Biochemist: The target is Centromere protein H-like, from Boreoeutheria. No bench test stands behind any of this: the structures and every effect on binding are a model's predictions.
Target sequence: MEKQPREQAVTEPADSGAGGEEGGSPQVAGAQTARPEDRLTLLLRLRAQTKQQLLEYKSVVDANEEKTPEQIMQDKQIEAKIEDLENEIEDVKIAFEIKKLALDRMQLSTALKKNLEKINPKTSVLMDNMKHVLKLNKLIMKSQQESWDLEEKLLDVRKKRLQPHFRK
Starting binder sequence, our first baseline: SREEEQREVFLLTYAHLSRAIAGLAGDASPGELEEARGLIREFMRMTPPPVRRSFAEEQGLDPGSPDATADSFFDQVIRRAREESR

Here is the predicted structure of the unmutated complex.
């Protein structure tokens, strides 16, 4: 996940988002209507805050040298929250990429239809048009396959989001 | 469905290639015709086999392999175009 295109890669999404305090924040209601860029930015910020909380907590606990059962439980809860955020971040990124691929295919299909309408009797133009049409066909097929592969990956990410963290 | 999406793209490309081949039939050099045949073979090789075979069966073409489908398609279009142009 950290090797993927990051937080600043998404500036043009149509949706807007607000994924602040999912653990109980009353102001998260708009997360589903937020632009993917905005939602991703909020999730990355929340992940950073939660990771900082874990670091601060571990600094105190390590100084005491032994953890109570309550401290172990809280440590696991913070780690589970980070994992949940990482899975949600990946979900948003994959869903956005699928939408971009669908838009690309729509543009390629439009170009393909326009090319069909431009029949020219010269053989050199016909040959060039055939090569161009095959290139468009190949690009559309590649985009379709990439979208289907991402849909399968998205299902896996969503399965992880449904799993209870305390029972690993 | 995924197969329906694949078929839609195939049919759009097929329509353009068929018209282009017909346009080549009267004026193209033997070398240009062989290059065009190669492009049709490439098209059939990239087409998912269920889509290609179904199309070949519907059009009375050879479903045996991508190249067989391509060659029967190409020859059919060329023959029809030459018969129409006399």
């Amino acid at each position: 996940m950290e090797k993927q295109p990051r937080e600043q890669a998404v500036t043009e999404p149509a949706d807007s988002g607000a994924g602040g305090e999912e653990g109980g924040s009353p102001q998260v209601a708009g997360a589903q209507t937020a632009r993917p860029e905005d939602r991703l930015t909020l999730l990355l910020r929340l992940r950073a805050q939660t990771k900082q909380q874990l670091l601060e907590y571990k600094s105190v606990v390590d100084a005491n040298e032994e953890k109570t059962p309550e401290q172990i439980m809280q440590d696991k809860q913070i780690e589970a929250k980070i994992e949940d955020l990482e899975n949600e971040i990946e979900d948003v990124k994959i869903a956005f990429e699928i939408k971009k691929l669908a838009l690309d295919r729509m543009q390629l299909s439009t170009a393909l239809k326009k090319n069909l309408e431009k029949i020219n009797p010269k053989t050199s133009v016909l040959m060039d048009n055939m090569k161009h049409v095959l290139k468009l066909n190949k690009l559309i097929m590649k985009s379709q396959q990439e979208s289907w592969d991402l849909e399968e990956k998205l299902l896996d990410v969503r399965k992880k989001r449904l799993q209870p963290h305390f029972r690993k | 469905s995924r197969e329906e999406e694949q078929r839609e793209v195939f049919l759009l490309t097929y329509a353009h290639l068929s018209r282009a081949i017909a346009g080549l039939a009267g004026d193209a050099s033997p070398g240009e015709l062989e290059e065009a045949r190669g492009l049709i073979r490439e098209f059939m090789r990239m087409t998912p086999p269920p889509v290609r075979r179904s199309f070949a069966e519907e059009q009375g073409l050879d479903p045996g392999s991508p190249d067989a489908t391509a060659d029967s398609f190409f020859d059919q279009v060329i023959r029809r175009a030459r018969e129409e142009s006399r």
Take Thr13 to Val first. Thr13 is on the binder's helix 1, where it touches the target's Val133 and Asn137 and hydrogen-bonds to Asn137. What happens to this mutant?

Structural biologist: The substitution is predicted to be tolerated, with binding about level, so the baseline stays. Val13 still rests against Val133 and Asn137 and adds Leu112, but the hydrogen bond is gone. Probably the extra greasy contact roughly pays for the lost polar one.

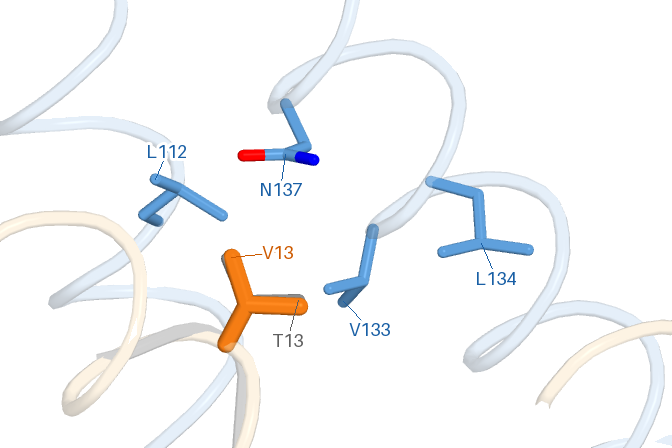
Thr13 to Val, with the old side chain in gray, the new one in orange and the target's Leu112, Val133, Leu134 and Asn137 in blue. Each close-up shows one of several predicted models, with close polar atoms joined by dashes; the description keeps to bonds found in a majority of the models.

Biochemist: Next is Leu24 to Ala, further along helix 1. Leu24 lies against the target's Thr123, Leu126 and Met127. Does the mutant suffer from the smaller side chain?

Structural biologist: Hardly at all: the predicted effect is close to neutral, and the baseline is kept. Ala24 holds on to Leu126 only, while the binder's Glu32 picks up a contact with Thr123. Leu24 may therefore add little to binding, despite its three neighbors.

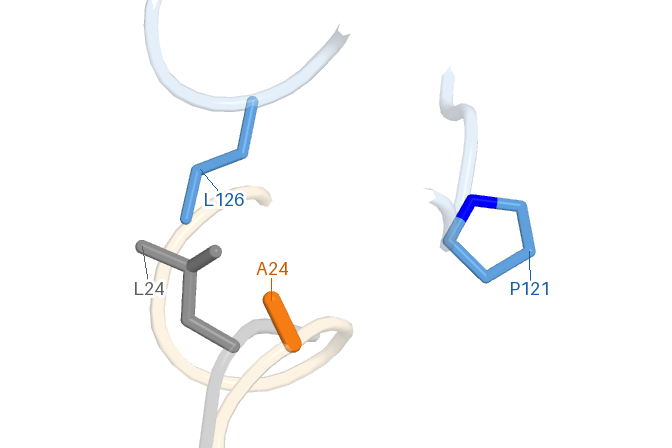
Leu24 to Ala, the old binder laid onto the new pose, with the target's Pro121 and Leu126.

Biochemist: Now a double mutant, Leu17 to Val and Phe43 to Glu. Leu17, on helix 1, sits on the target's Met130; Phe43, on helix 2, covers Leu134.

Structural biologist: This one is expected to be a much weaker binder, so neither substitution is carried forward. The model finds no reliable placement for the mutant, so new contacts can't be read. A charged Glu facing greasy Leu134 is a plausible culprit, but the two changes came together and the blame can't be assigned.

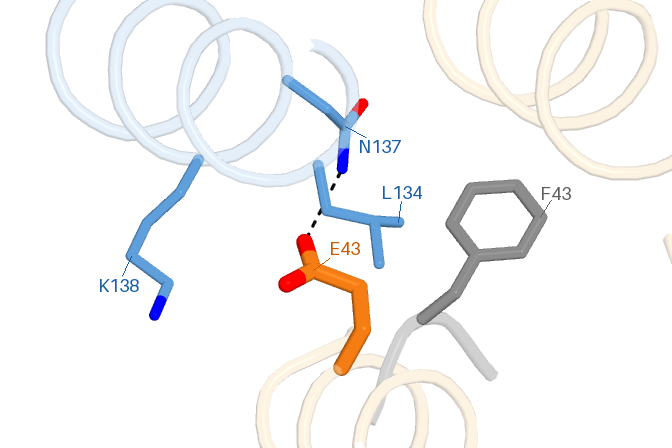
Phe43 to Glu, with the target's Leu134, Asn137 and Lys138.

Biochemist: What about Pro48 to Ala? Pro48 is in a loop and only grazes the target's Met141.

Structural biologist: It is predicted to be tolerated, with no real change, and the baseline stands. Ala48 makes no lasting contact with the target. So little was touching before that there was probably little to lose.

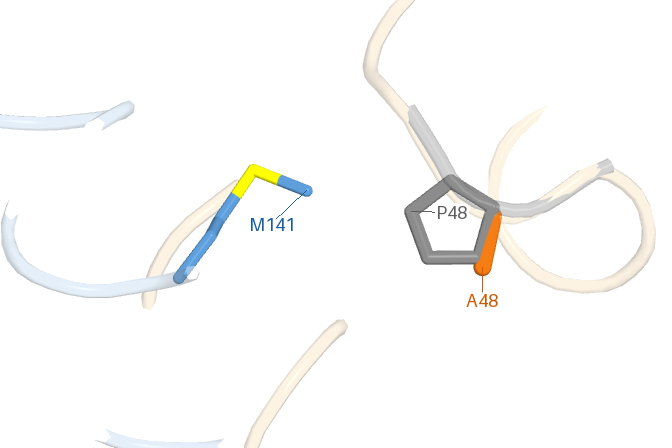
Pro48 to Ala, with the target's Met141.

Biochemist: Back on helix 1, another pair: Leu12 to Ala with Thr13 to Gln. Leu12 lies against the target's Leu112 and Lys113, and Thr13 has the contacts we described earlier.

Structural biologist: The predicted effect is strongly negative, and the baseline is unchanged. Ala12 loses its steady contacts, whereas Gln13 keeps a hydrogen bond to Asn137 and touches Leu112. Nearby, Glu5 lets go of Gln144 and Trp148, and Val9 of Ile140. Losing the greasy bulk of Leu12 is a likely cause, though the longer Gln13 could share it.

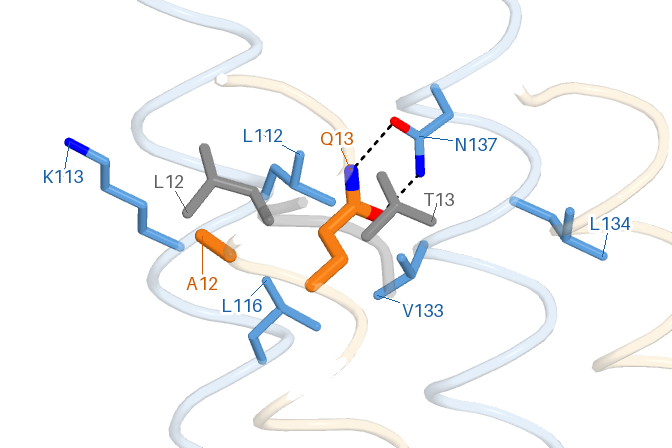
Leu12 to Ala and Thr13 to Gln, with the target's Leu112, Lys113, Leu116, Val133, Leu134 and Asn137.

Biochemist: Then Ile21 to Leu plus Glu32 to Lys. Ile21, on helix 1, brushes the target's Met130; Glu32, on helix 2, hydrogen-bonds to Thr123. Does reversing that charge matter?

Structural biologist: Not visibly. The double mutant is expected to bind about as well as the baseline, which stays in place. Leu21 has no lasting contact, Lys32 just grazes Met127, and the binder's Ala36 loses its own touch on Met127. Both sites look peripheral, although two small opposing effects could also cancel.

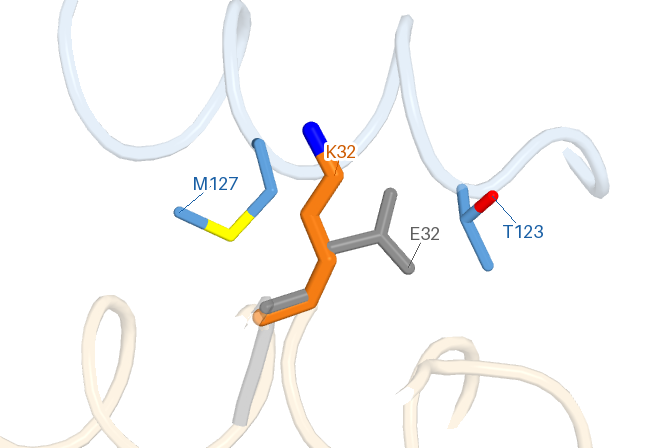
Glu32 to Lys, with the target's Thr123 and Met127.

Biochemist: Next, Arg19 to Phe together with Glu42 to Tyr. Arg19, on helix 1, lies along the target's Leu116 and Ile119. Glu42, on helix 2, forms a salt bridge with Lys138.

Structural biologist: Together they are predicted to be damaging, plainly though not drastically, and the baseline holds. Phe19 keeps Leu116 but not Ile119, and Tyr42 has a hydrogen bond to Lys138 in place of the salt bridge. Giving up the negative charge opposite Lys138 may be part of the cost; the pair doesn't show how much belongs to Phe19.

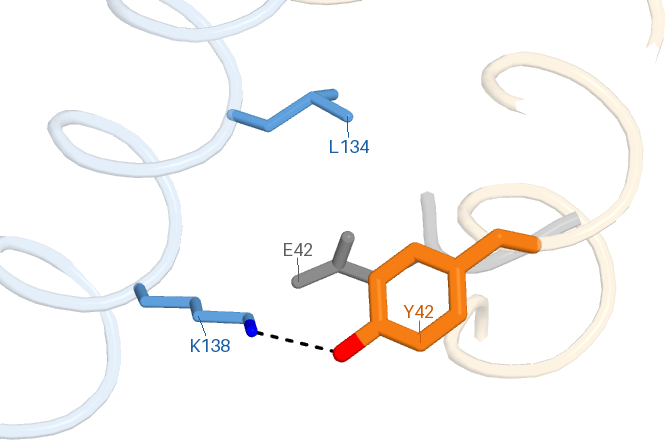
Glu42 to Tyr, with the target's Leu134 and Lys138.

Biochemist: Consider Ala36 to Tyr on helix 2. Ala36 is a small residue set against the target's Met127 and Met130. Is there room for a large aromatic ring?

Structural biologist: Apparently so: the substitution is predicted to be advantageous, by a clear margin, and Tyr36 becomes part of the baseline. It keeps both methionines and reaches Leu126 as well. The likely reason is size, since a broad aromatic side chain covers more of this greasy patch than Ala can.

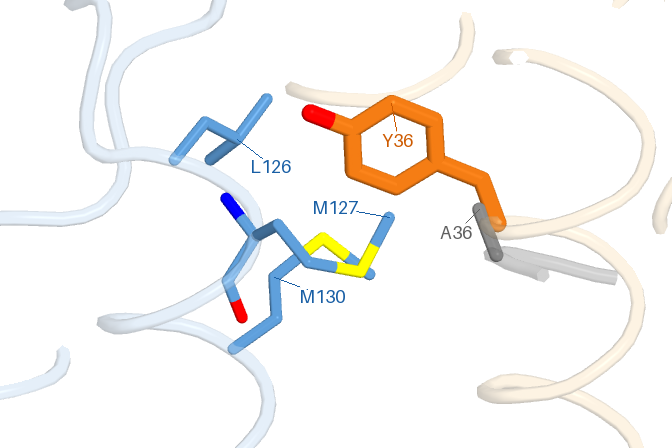
Ala36 to Tyr, with the target's Leu126, Met127 and Met130.

Biochemist: With Tyr36 in place, try Ala20 to Leu on helix 1. Ala20 now touches the target's Leu126.

Structural biologist: The mutant is expected to be a far weaker binder, so Ala20 stays. Yet Leu20 touches both Leu126 and Met130, and Glu5 regains its backbone hydrogen bond to Gln144. The contacts don't explain the drop; crowding from the larger side chain is only a possibility.

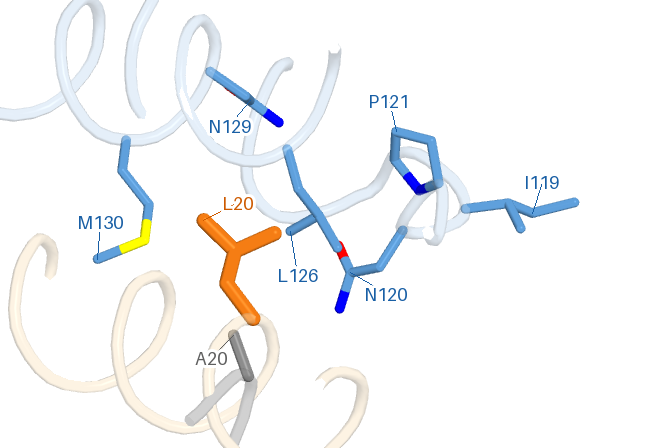
Ala20 to Leu, with the target's Ile119, Asn120, Pro121, Leu126, Asn129 and Met130.

Biochemist: Does Thr13 to Val behave differently on the Tyr36 baseline? Here Thr13 keeps its hydrogen bond to the target's Asn137 but no longer rests on Val133.

Structural biologist: No, it is again predicted to be tolerated, about even with the baseline, which keeps Thr13. Val13 meets Leu112, Leu116 and Val133 and gives up the hydrogen bond. As before, greasy contact seems to stand in for the polar one.

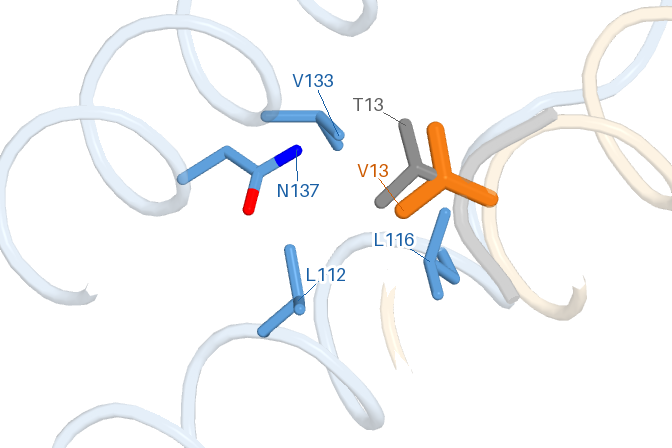
Thr13 to Val on the Tyr36 baseline, with the target's Leu112, Leu116, Val133 and Asn137.

Biochemist: Now His16 to Asn combined with Ala20 to Leu. The two positions are about one turn apart on helix 1; His16 touches the target's Leu116, and Ala20 touches Leu126.

Structural biologist: For this pair the predicted effect is positive, a clear gain, and both substitutions join the baseline. The Asn16 side chain hydrogen-bonds to Asn115 and to the backbone of Leu112 and Leu116, while Leu20 settles against Ile119, Asn129 and Met130. Leu20 alone was predicted to be very damaging, so its partner matters here. Perhaps the smaller, polar Asn16 makes room for it, but Asn16 has not been tried alone.

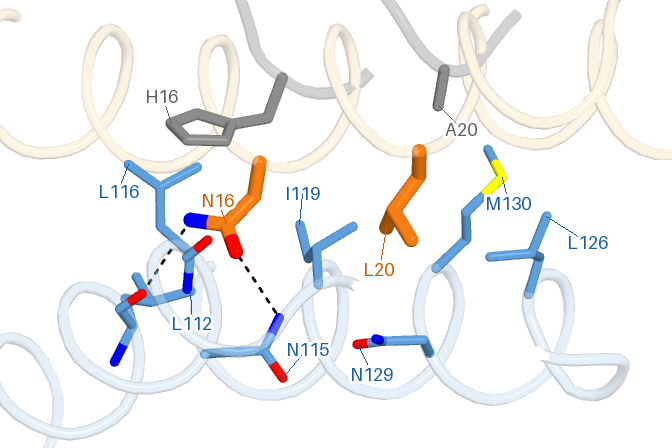
His16 to Asn and Ala20 to Leu, with the target's Leu112, Asn115, Leu116, Ile119, Leu126, Asn129 and Met130.

Biochemist: What does Gly26 to Leu do? Gly26 is on helix 1 and has no steady contact with the target.

Structural biologist: Very little; binding is predicted to be about the same, and the baseline keeps Gly26. Leu26 finds no steady contact either, which probably explains the flat result.

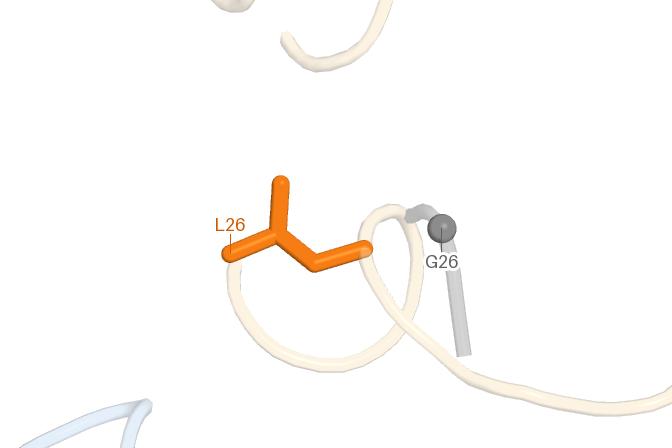
Gly26 to Leu, with no target residue close enough to be drawn.

Biochemist: And Glu57 to Arg, on helix 3? Glu57 also has no steady contact with the target.

Structural biologist: This charge reversal is predicted to be tolerated, with no meaningful shift, so Glu57 remains. Arg57 doesn't reach the target steadily, so its charge likely has little to act on.

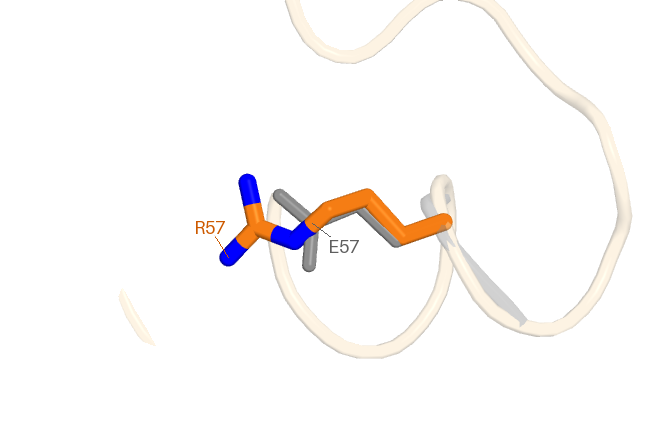
Glu57 to Arg, with no target residue close enough to be drawn.

Biochemist: Another pair: Leu17 to Met and Glu35 to Leu. Leu17 now touches the target's Met130 and Val133. Glu35, on helix 2, lies against Met127; in the starting design it also formed a salt bridge with Lys131.

Structural biologist: The double mutant is expected to be a much weaker binder, and the baseline is unchanged. Met17 keeps Met130 but loses Val133, while Leu35 still touches Met127. Removing a negative charge near Lys131 may hurt, but this pair can't separate that from the change at 17.

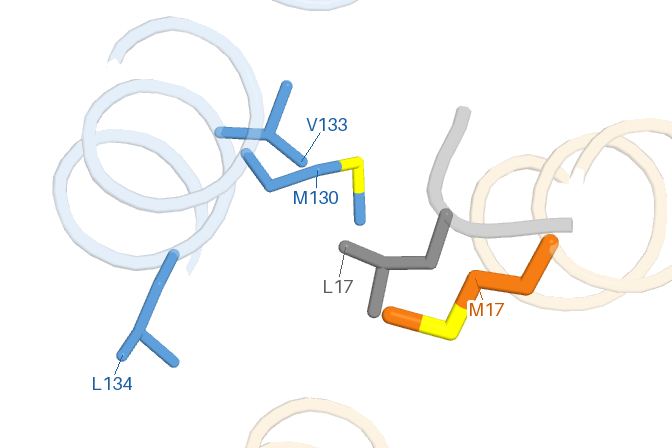
Leu17 to Met, with the target's Met130, Val133 and Leu134.

Biochemist: Then take position 35 by itself: Glu35 to Phe, starting from the same contact with Met127.

Structural biologist: Alone, it is predicted to be severely damaging, and Glu35 stays. The model gives no dependable pose, so the new contacts are unknown. Loss of the negative charge would fit both this result and the previous one, though it remains an inference.

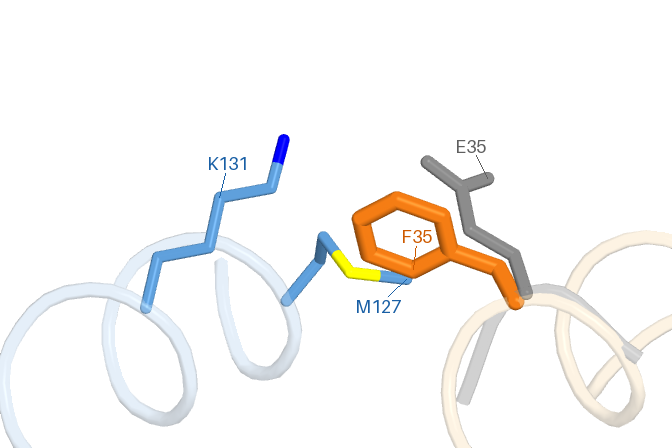
Glu35 to Phe, the variant laid onto the earlier design's pose, with the target's Met127 and Lys131.

Biochemist: Which design comes out best overall?

Structural biologist: The one carrying His16 to Asn, Ala20 to Leu and Ala36 to Tyr, predicted to bind far better than the starting design.
Final binder sequence: SREEEQREVFLLTYANLSRLIAGLAGDASPGELEEYRGLIREFMRMTPPPVRRSFAEEQGLDPGSPDATADSFFDQVIRRAREESR

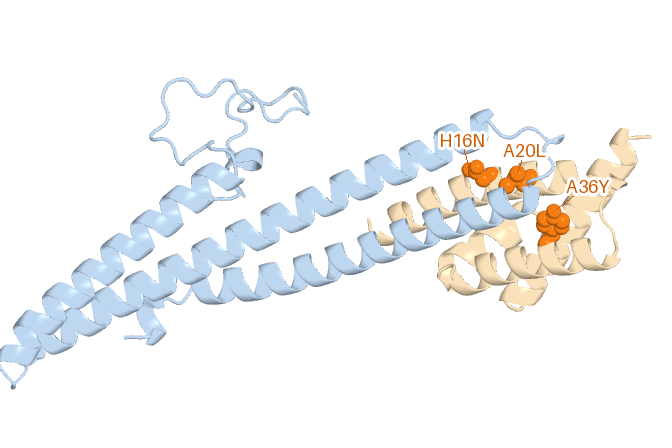
The whole final complex, target pale blue and binder pale orange, with the side chains that differ from the start as orange spheres.

Biochemist: So what does this target want from a binder?

Structural biologist: The predictions favor greasy cover with well-placed polar groups around it. On helix 2, position 36 wants a large aromatic over Leu126, Met127 and Met130. On helix 1, Asn16 and Leu20 work as a pair: avoid Leu20 beside His16, and treat Asn16 alone as an open question.

Keep Leu at 12 and 17 and Phe at 43, facing the target's greasy residues. That advice is provisional, because each was changed only alongside another residue. Position 13 accepts Thr or Val; Gln is doubtful, having been tried only with Ala12.

Charge matters too. Keep Glu35 near Lys131, since Phe there is predicted to be very harmful and Leu failed in a pair. Glu42 opposite Lys138 is also worth keeping, with less certainty. Arg2 pairs with the target's Glu151 and Glu152 and looks sensible, but it was never varied.

Elsewhere there is freedom. Positions 26, 48 and 57 tolerate the changes tried, as did 24 in the starting design, and 21 and 32 tolerated theirs together. Touching the target is not enough by itself: Leu20 gained a contact there and still lost badly until Asn16 accompanied it.